Researcher: What surface are we covering? The target is a DinB family protein from Chitinophaga, possibly one domain of it.

Target sequence: MEADIRIAADSAISEMAGLLASCSQQQANQVPFAGSWTAAQVAEHIRMSVGGCVELLQGGAKPTTDRAPDAKVEDVKVFLNFDIKMQSPDFILPEDKEYDKDALVKEMENIRRGLNGALGGKDLTETLTDFDFPFLGQMTRLEVLHFATYHTLRHSHQLKKIIKTLRGVEV

The starting binder is a 76-residue minibinder.

Starting design: MNFSEKKIDELLKKLEERAEKILSQGGLDEEEKETALRDFREFLGRKPFDRPVIVMLAFLMLDYIEVYVEYKKEKK

Structure prediction before any mutation:
């Protein structure tokens, strides 16, 4: 279980980095259709989100005594339901600017290593105490890893559609 | 993250407004809406995280909130 999610998290981030790397600098910064983020903006969103998770994973924690340490994973699986549509917000984080695609690919690899380092030697069954997720409450490191992984996979699905559109293959 | 203090203030305000909009769409009962919005607002002022980290985590929270609300609307 714990080893499986560490591998899945690593693979999800590597997949997104690979998708971005497959774009030219111009493609990575091209808006594919009105109202969409660019490929670089999607990747930067994930870089920042995983970066936030790395900070959380290193924070205060306590033993989990009130539930199974993976009890909330099922609730997080909603990210993998691609029939649910998400809207891009009107404002941008990441910024509305041109990104250096090669530098961003390297930053994705950096945050992947940062995530692996943040997990080293830590008990994944412990509950993190510094952050309350709406509806979910405090989560274990294991649950946060599932959250970050499933969120990344959802955005990789988005990124694949962007790339198909940029290539003119179809949408 | 290298945002100015002014930019961070703007983002935090927009994040709160976005949360209110999403949570008011329907699909949730009043207790769920009130609890989620209160928790989100409290987090936006939470220590010990640096403010740029709060912004990053708040975006992540909004992604989950949006998917959760849309899921609940489909169930009804």
């Amino acid at each position: 279980m714990e080893a499986d999610i560490r591998i899945a998290a690593d693979s999800a981030i590597s997949e997104m980095a690979g998708l971005l790397a497959s774009c030219s600098q111009q493609q990575a910064n091209q808006v594919p259709f009105a109202g969409s983020w660019t490929a670089a903006q999607v990747a930067e969103h994930i870089r920042m989100s995983v970066g936030g998770c790395v900070e959380l994973l290193q924070g205060g924690a306590k033993p989990t005594t009130d539930r199974a340490p993976d009890a909330k994973v099922e609730d997080v699986k909603v990210f993998l339901n691609f029939d649910i549509k998400m809207q891009s917000p009107d404002f941008i984080l990441p910024e509305d600017k041109e990104y250096d695609k090669d530098a961003l690919v390297k930053e994705m690899e950096n945050i992947r290593r940062g995530l692996n380092g943040a997990l080293g030697g830590k008990d994944l069954t412990e509950t993190l105490t510094d952050f309350d997720f709406p509806f979910l409450g405090q989560m274990t490191r294991l649950e946060v890893l599932h959250f970050a992984t499933y969120h990344t996979l959802r955005h990789s699905h988005q990124l694949k559609k962007i790339i198909k559109t940029l290539r003119g293959v179809e949408v | 993250m290298n945002f100015s203090e002014k930019k961070i203030d703007e983002l935090l305000k927009k994040l709160e407004e976005r949360a209110e909009k999403i949570l008011s769409q329907g699909g949730l009962d009043e207790e769920e809406k009130e609890t989620a919005l209160r928790d989100f607002r409290e987090f936006l002022g939470r220590k010990p995280f640096d403010r740029p980290v709060i912004v990053m985590l708040a975006f992540l929270m909004l992604d989950y909130i949006e998917v959760y609300v849309e899921y609940k609307k489909e169930k009804k």

Modeller: The binder covers a largely greasy surface with polar edges. On the target, helix residues His45, Met48, Gly52, Val78, Phe79, Phe147 and His151 lie beside two loop stretches, one running from Asn81 to Glu95 and the other from Asp130 to Leu136. The binder's third helix makes most of the contacts. Its Leu60 meets the target's Phe147 and His151, Asp63 hydrogen-bonds to three target histidines, and Tyr64 rests among Val78, Phe79, Phe135 and Phe147. The first helix and the loops touch the rim.

Structures and binding outcomes here are all computed, not measured, so whether any of these proteins really binds is unknown.

Researcher: The first candidate carries R18Y, on the first helix, and L28E, in the loop after it. Is the pair a neutral change as far as binding goes?

Modeller: No, it is predicted to be detrimental, so the parent stays as it is. Arg18 lies against the target's Phe91, and Tyr18 keeps that contact and adds Pro89. Leu28 packs on the target's Phe135, whereas Glu28 hardly reaches it. Losing a greasy contact to a charged side chain may contribute, but the two replacements are not separated.

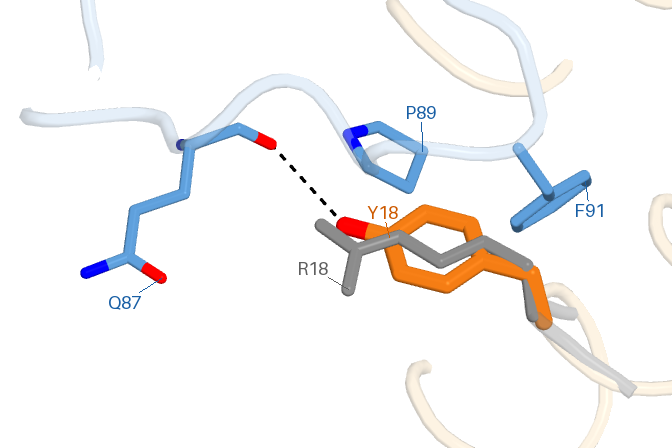
R18Y, with the new side chain in orange, the old one in gray, and the target's Gln87, Pro89 and Phe91 in blue. Throughout, dashed lines are the polar contacts of just the one model drawn; the text goes by what most predictions agree on, which may be fewer bonds.

Researcher: Next, L60H and D63Y, one turn apart in the middle of the third helix. Do they favour binding or disfavour it?

Modeller: They strongly disfavour it, by prediction, and the parent is kept. His60 still touches the target's Phe147 and His151 and even gains a hydrogen bond to His151. Tyr63 gives up Asp63's hydrogen bonds to His45, His151 and His155 for one to Arg154. The contact count does not explain so large a loss. One possible reason is that a polar ring suits this greasy patch less well than leucine, though either replacement could be responsible.

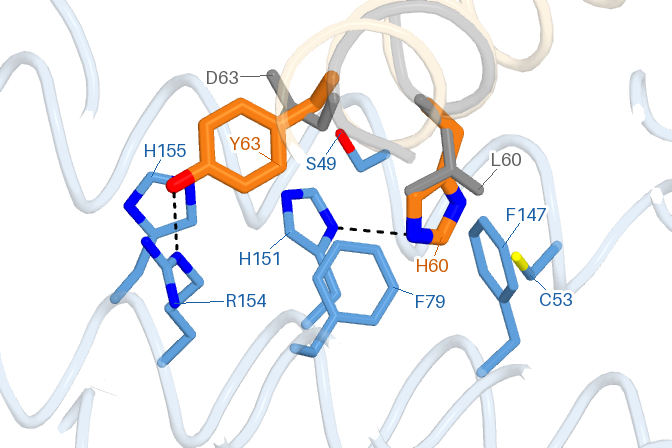
L60H and D63Y beside the target's Ser49, Cys53, Phe79, Phe147, His151, Arg154 and His155.

Researcher: The same parent, now with E32A on the second helix and E66L on the third. Does this strengthen or weaken the complex?

Modeller: It does neither in the predictions, and the parent stays. Residue 32 makes almost no contact with the target's Phe135 in either form. Glu66 packs on Met86 and hydrogen-bonds to the backbone of Gln87. Leu66 loses that bond but keeps Met86 and adds Phe91, so greasy contact may make up for the lost polar one.

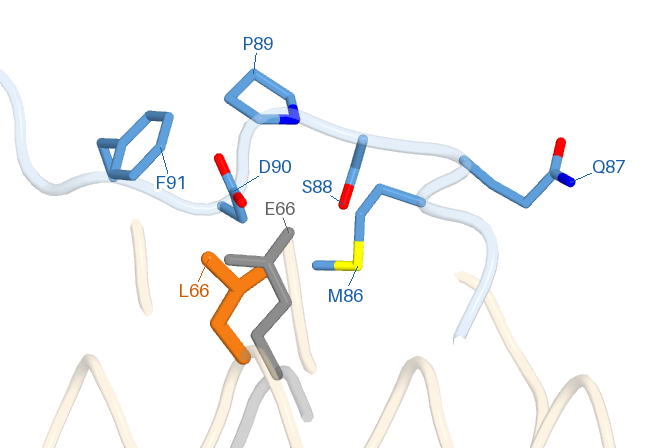
E66L near the target's Met86, Gln87, Ser88, Pro89, Asp90 and Phe91.

Researcher: What about R18I on the first helix with E66D on the third? Does that variant bind less well than the parent?

Modeller: No, it is expected to bind just as well, though no better, so it is not carried forward. Ile18 still packs on the target's Phe91, a contact that evidently doesn't need arginine's charge. Asp66 is shorter than glutamate but keeps the acid, and with it both the hydrogen bond to Gln87's backbone and the contact with Met86.

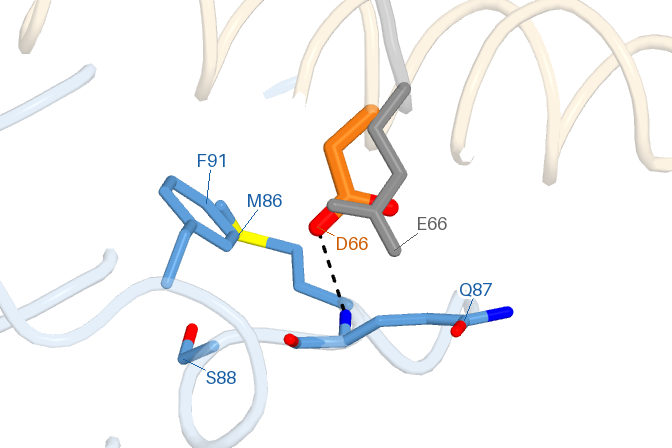
E66D near the target's Met86, Gln87, Ser88 and Phe91.

Researcher: Now A36S, on the second helix, and F49W, in the loop before the third. How does the pair affect affinity?

Modeller: No discernible effect on affinity is predicted, and the parent remains. Ser36 keeps alanine's contact with the target's Phe135. Phe49 packs on Leu56 and Asp130. Trp49 holds both, reaches Glu55 and hydrogen-bonds to Asp130's backbone, but the binder's Arg46 loses its own hydrogen bond to that backbone. That exchange may be why the larger ring brings no gain.

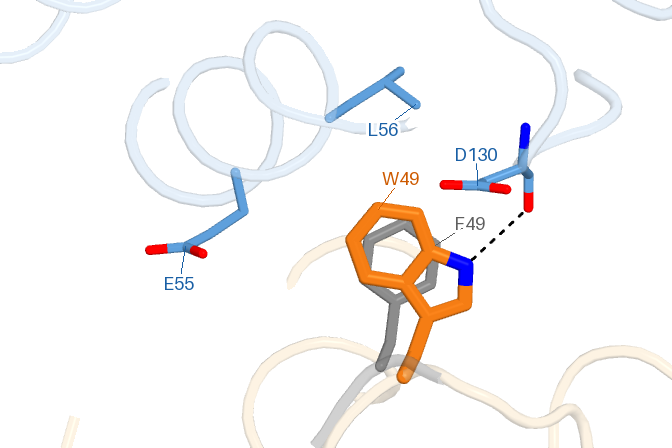
F49W against the target's Glu55, Leu56 and Asp130.

Researcher: Keep F49W, but pair it with I65W, on the third helix. Can this candidate out-bind the parent?

Modeller: No, it is predicted to fall short, and the parent stands. Trp49 makes the same contacts as before. Trp65 still packs on the target's Pro134 and Phe135, as Ile65 does, but neighbouring Tyr64 loses Phe135. Since F49W was tolerated alongside A36S, suspicion falls on I65W, perhaps because the bulky ring crowds its neighbour. That remains an inference, as I65W is never tried alone.

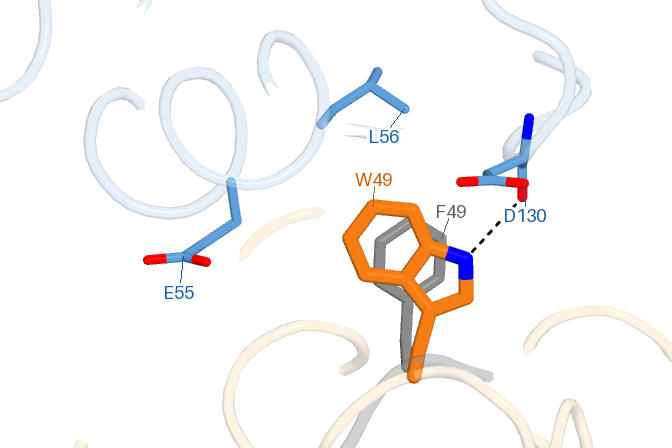
F49W, as paired with I65W, against the target's Glu55, Leu56 and Asp130.

Researcher: Then K14I, on the first helix, with Y64F, in the middle of the third. Is this neutral for binding?

Modeller: Yes, neutral by prediction, so nothing is carried forward. Ile14 keeps lysine's contact with the target's Phe91. Phe64 loses tyrosine's hydroxyl, and with it the hydrogen bond to Asp75's backbone, but keeps all five packing partners: Val78, Phe79, Phe135, Leu136 and Phe147. The ring's packing probably matters more here than that one bond.

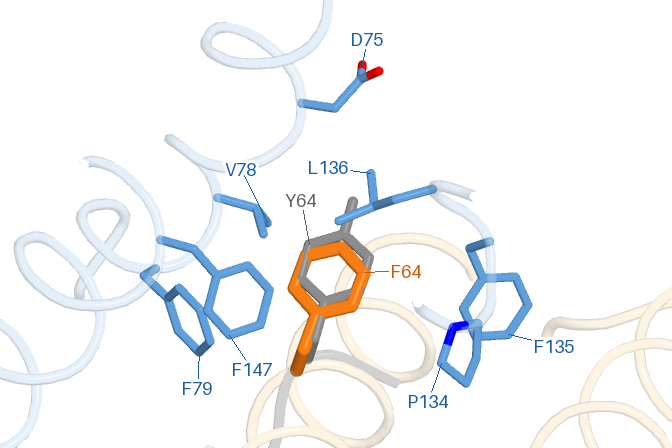
Y64F among the target's Asp75, Val78, Phe79, Pro134, Phe135, Leu136 and Phe147.

Researcher: E32R on the second helix and Y71I near the end of the third: do they favour binding or disfavour it?

Modeller: Neither, it seems from the predictions, and the parent is unchanged. Arg32 sits at the edge of the interface, as glutamate did, so reversing its charge changes little. Ile71 packs on the target's Val78 and Ile84 just as Tyr71 does. A smaller greasy side chain appears to be enough there.

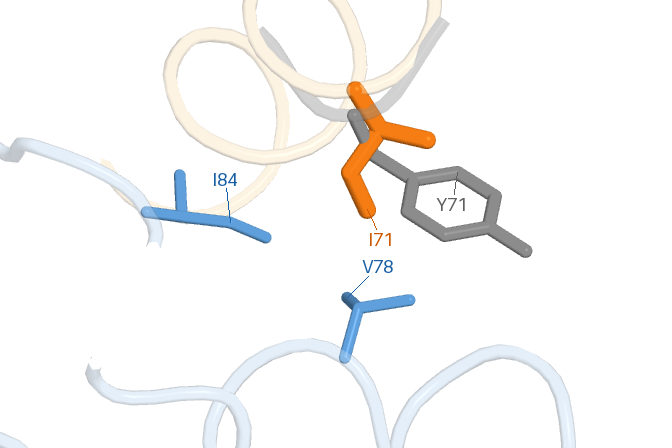
Y71I near the target's Val78 and Ile84.

Researcher: D63V and Y64R change two adjacent residues in the middle of the third helix. Do they strengthen or weaken the complex?

Modeller: Neither, according to the model, and the parent is retained. Val63 drops all three histidine hydrogen bonds but still packs on the target's Phe79 and His151 and adds Phe147. Arg64 gives up Val78, Phe79 and Phe135, keeps Leu136 and Phe147, and hydrogen-bonds to Pro134's backbone. The new contacts may offset the lost ones. Asp63's hydrogen bonds therefore look replaceable, at least in this pairing.

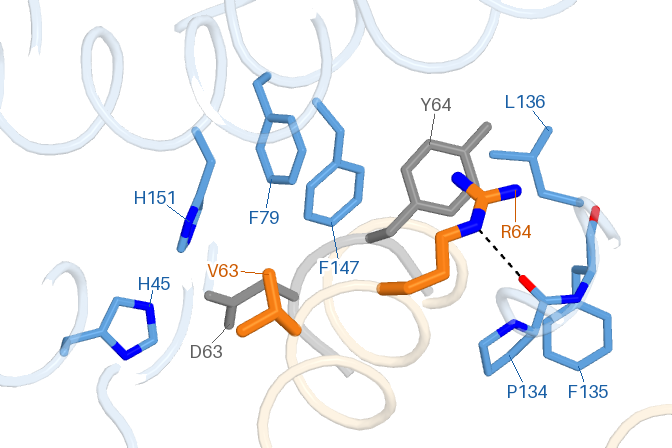
D63V and Y64R near the target's His45, Phe79, Pro134, Phe135, Leu136, Phe147 and His151.

Researcher: Next, R18Q on the first helix with Y64N on the third. Does this variant bind less well than the parent?

Modeller: Yes, less well by prediction, and the parent stays. Gln18 loses the target's Phe91 and has only faint contact with Asp90 and Ile92. Asn64 keeps Phe79 and picks up Pro134, but loses Val78, Phe135, Leu136, Phe147 and the bond to Asp75's backbone. Asparagine is probably too short and polar to fill a space that tyrosine and phenylalanine occupy well, though R18Q may share the blame.

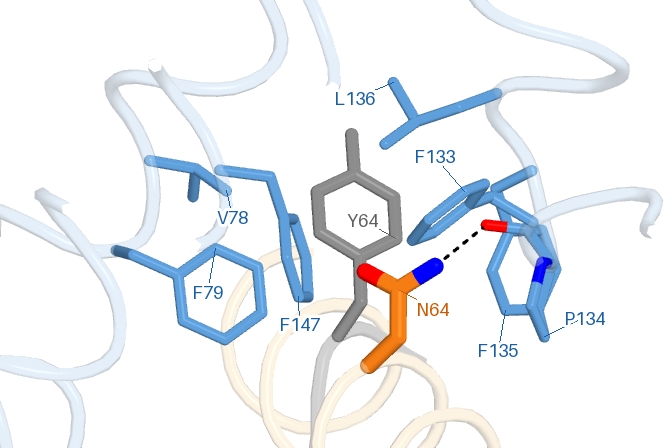
Y64N near the target's Val78, Phe79, Phe133, Pro134, Phe135, Leu136 and Phe147.

Researcher: Consider V53T, near the start of the third helix, and F59L, further along it. What happens to affinity?

Modeller: Affinity is predicted to increase, and this pair becomes the new parent. Thr53 keeps valine's contact with the target's Glu55. Phe59 packs on His45, Phe91 and Leu93, while Leu59 keeps only Leu93 and adds Met48. That is no larger a set of contacts, so the gain isn't explained by counting them. A smaller greasy side chain may simply fit better, but the two replacements are not separated.

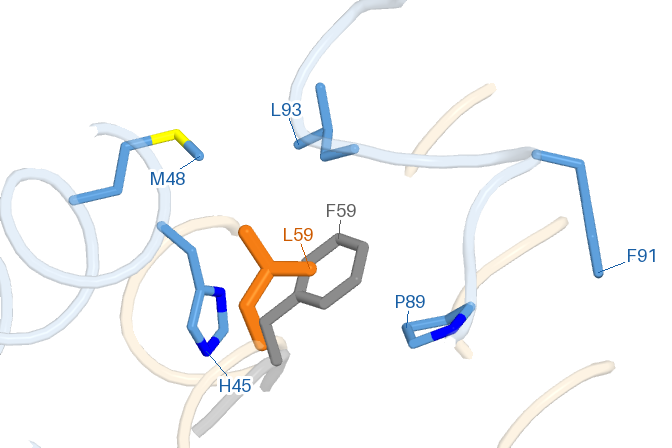
F59L near the target's His45, Met48, Pro89, Phe91 and Leu93.

Researcher: On that new parent, P52L at the start of the third helix and L60I in its middle. Can this candidate out-bind it?

Modeller: Yes, by prediction it can, and both replacements are carried forward. Residue 52 has no steady contact with the target before or after. Proline often fits helices poorly, so leucine might help the binder's own fold, but the contacts can't show that. Ile60 keeps Ser49, Phe147 and His151 and adds Cys53, staying greasy where the target is greasy. Credit can't be divided between them.

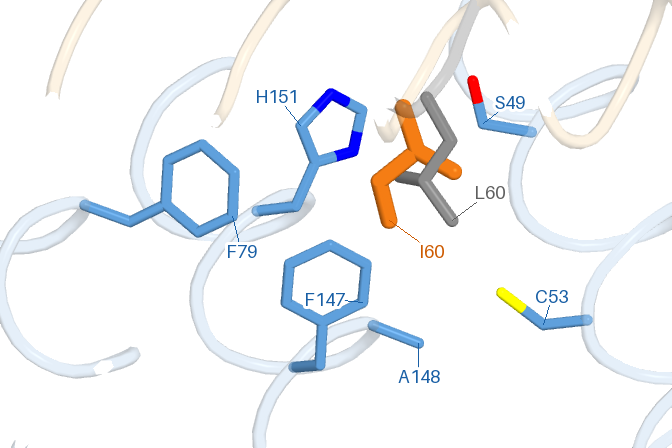
L60I near the target's Ser49, Cys53, Phe79, Phe147, Ala148 and His151.

Researcher: Now L15K, on the first helix, and F43A, at the end of the second. Is this neutral for binding?

Modeller: No, it is predicted to be beneficial, and the pair joins the parent. Leu15 hardly touches the target's Ile92, whereas Lys15 forms a salt bridge with Asp90, a natural match of opposite charges. Ala43 still packs on Phe131, and the binder's Arg46, Phe49 and Ile54 now reach Phe131 too. The smaller side chain may make room for them. Either change, or both, could bring the gain.

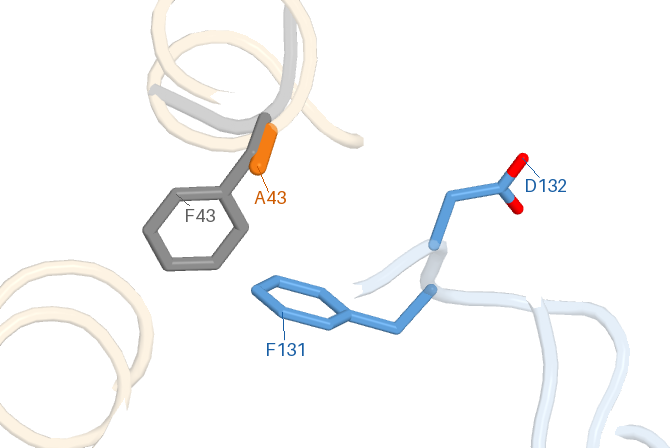
F43A near the target's Phe131 and Asp132.

Researcher: With that parent, R18K on the first helix and Y71L near the end of the third. Do they favour binding or disfavour it?

Modeller: Neither, in the predictions, so the parent is kept. Arg18 now hydrogen-bonds to Ser88's backbone and packs on the target's Asp90. Lys18 keeps the positive charge but only faint contact. Leu71 holds Ile84 and loses Val78. These small losses appear to cost little.

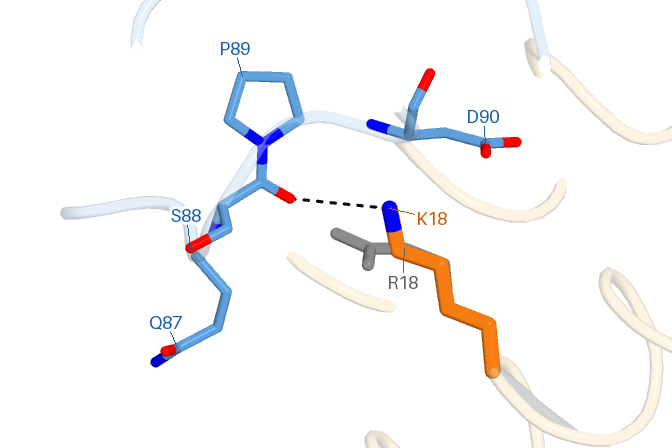
R18K near the target's Gln87, Ser88, Pro89 and Asp90.

Researcher: And Y64W with I65E, side by side on the third helix? Do they strengthen or weaken the complex?

Modeller: They weaken it greatly, by prediction, and the parent stands. Trp64 keeps Val78, Phe79, Leu136 and Phe147 but loses Phe135, and its hydrogen bond moves from Asp75's backbone to Pro134's. Glu65 keeps Pro134 and also loses Phe135. A charged side chain facing those greasy residues is a likely problem, though Y64W can't be cleared.

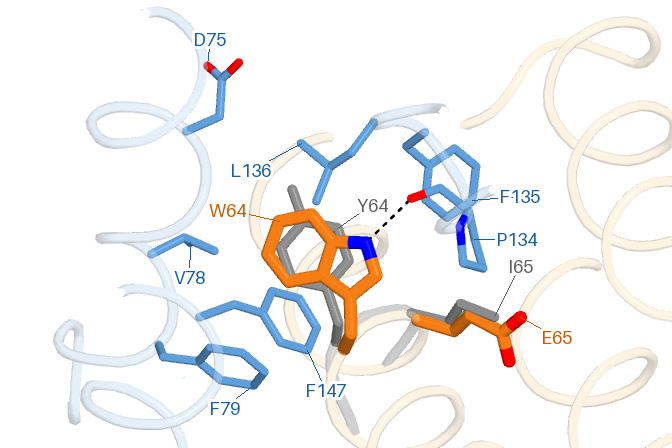
Y64W and I65E near the target's Asp75, Val78, Phe79, Pro134, Phe135, Leu136 and Phe147.

Researcher: So which design is the overall best?

Modeller: It is the parent carrying V53T, F59L, P52L, L60I, L15K and F43A, predicted to bind far better than the starting design.

Final design: MNFSEKKIDELLKKKEERAEKILSQGGLDEEEKETALRDFREALGRKPFDRLTIVMLALIMLDYIEVYVEYKKEKK

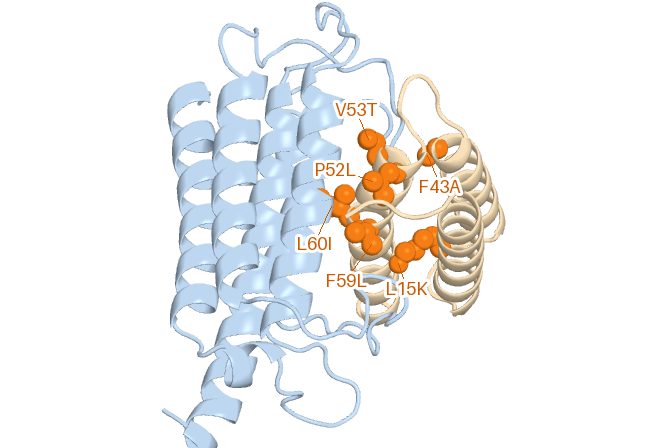
The whole final complex, with the target in pale blue, the binder in pale orange, and the side chains that differ from the start as orange spheres.

Researcher: What does this target want from a binder?

Modeller: The predictions favour a third helix that stays greasy where it meets the target. Position 60 suits leucine or isoleucine, and the pair that put histidine there did badly. Position 59 does well with leucine. Position 64 suits an aromatic ring, with phenylalanine as good as tyrosine. Arginine was tolerated there beside D63V, while the pairs containing asparagine or tryptophan lost ground. Position 65 is best left as isoleucine, since both pairs that changed it, to tryptophan or glutamate, fared worse.

Polar contacts help at the rim. Lys15 facing the target's Asp90 belongs to a favourable pair, and Arg46 bonds with Asp130's backbone and Asp132 in the final model. Asp63's bonds to the histidines look useful but not essential: valine was tolerated, while tyrosine appeared only in a poor pair.

Positions 18, 32, 66 and 71 are forgiving, although R18Y and R18Q each appeared in a losing pair. At position 43, a small alanine is compatible with a better design. What to avoid is charge or extra bulk against the target's Pro134 and Phe135, and short polar side chains in the aromatic pocket around Phe79 and Phe147. Because every candidate changed two residues, these are leanings, not proofs.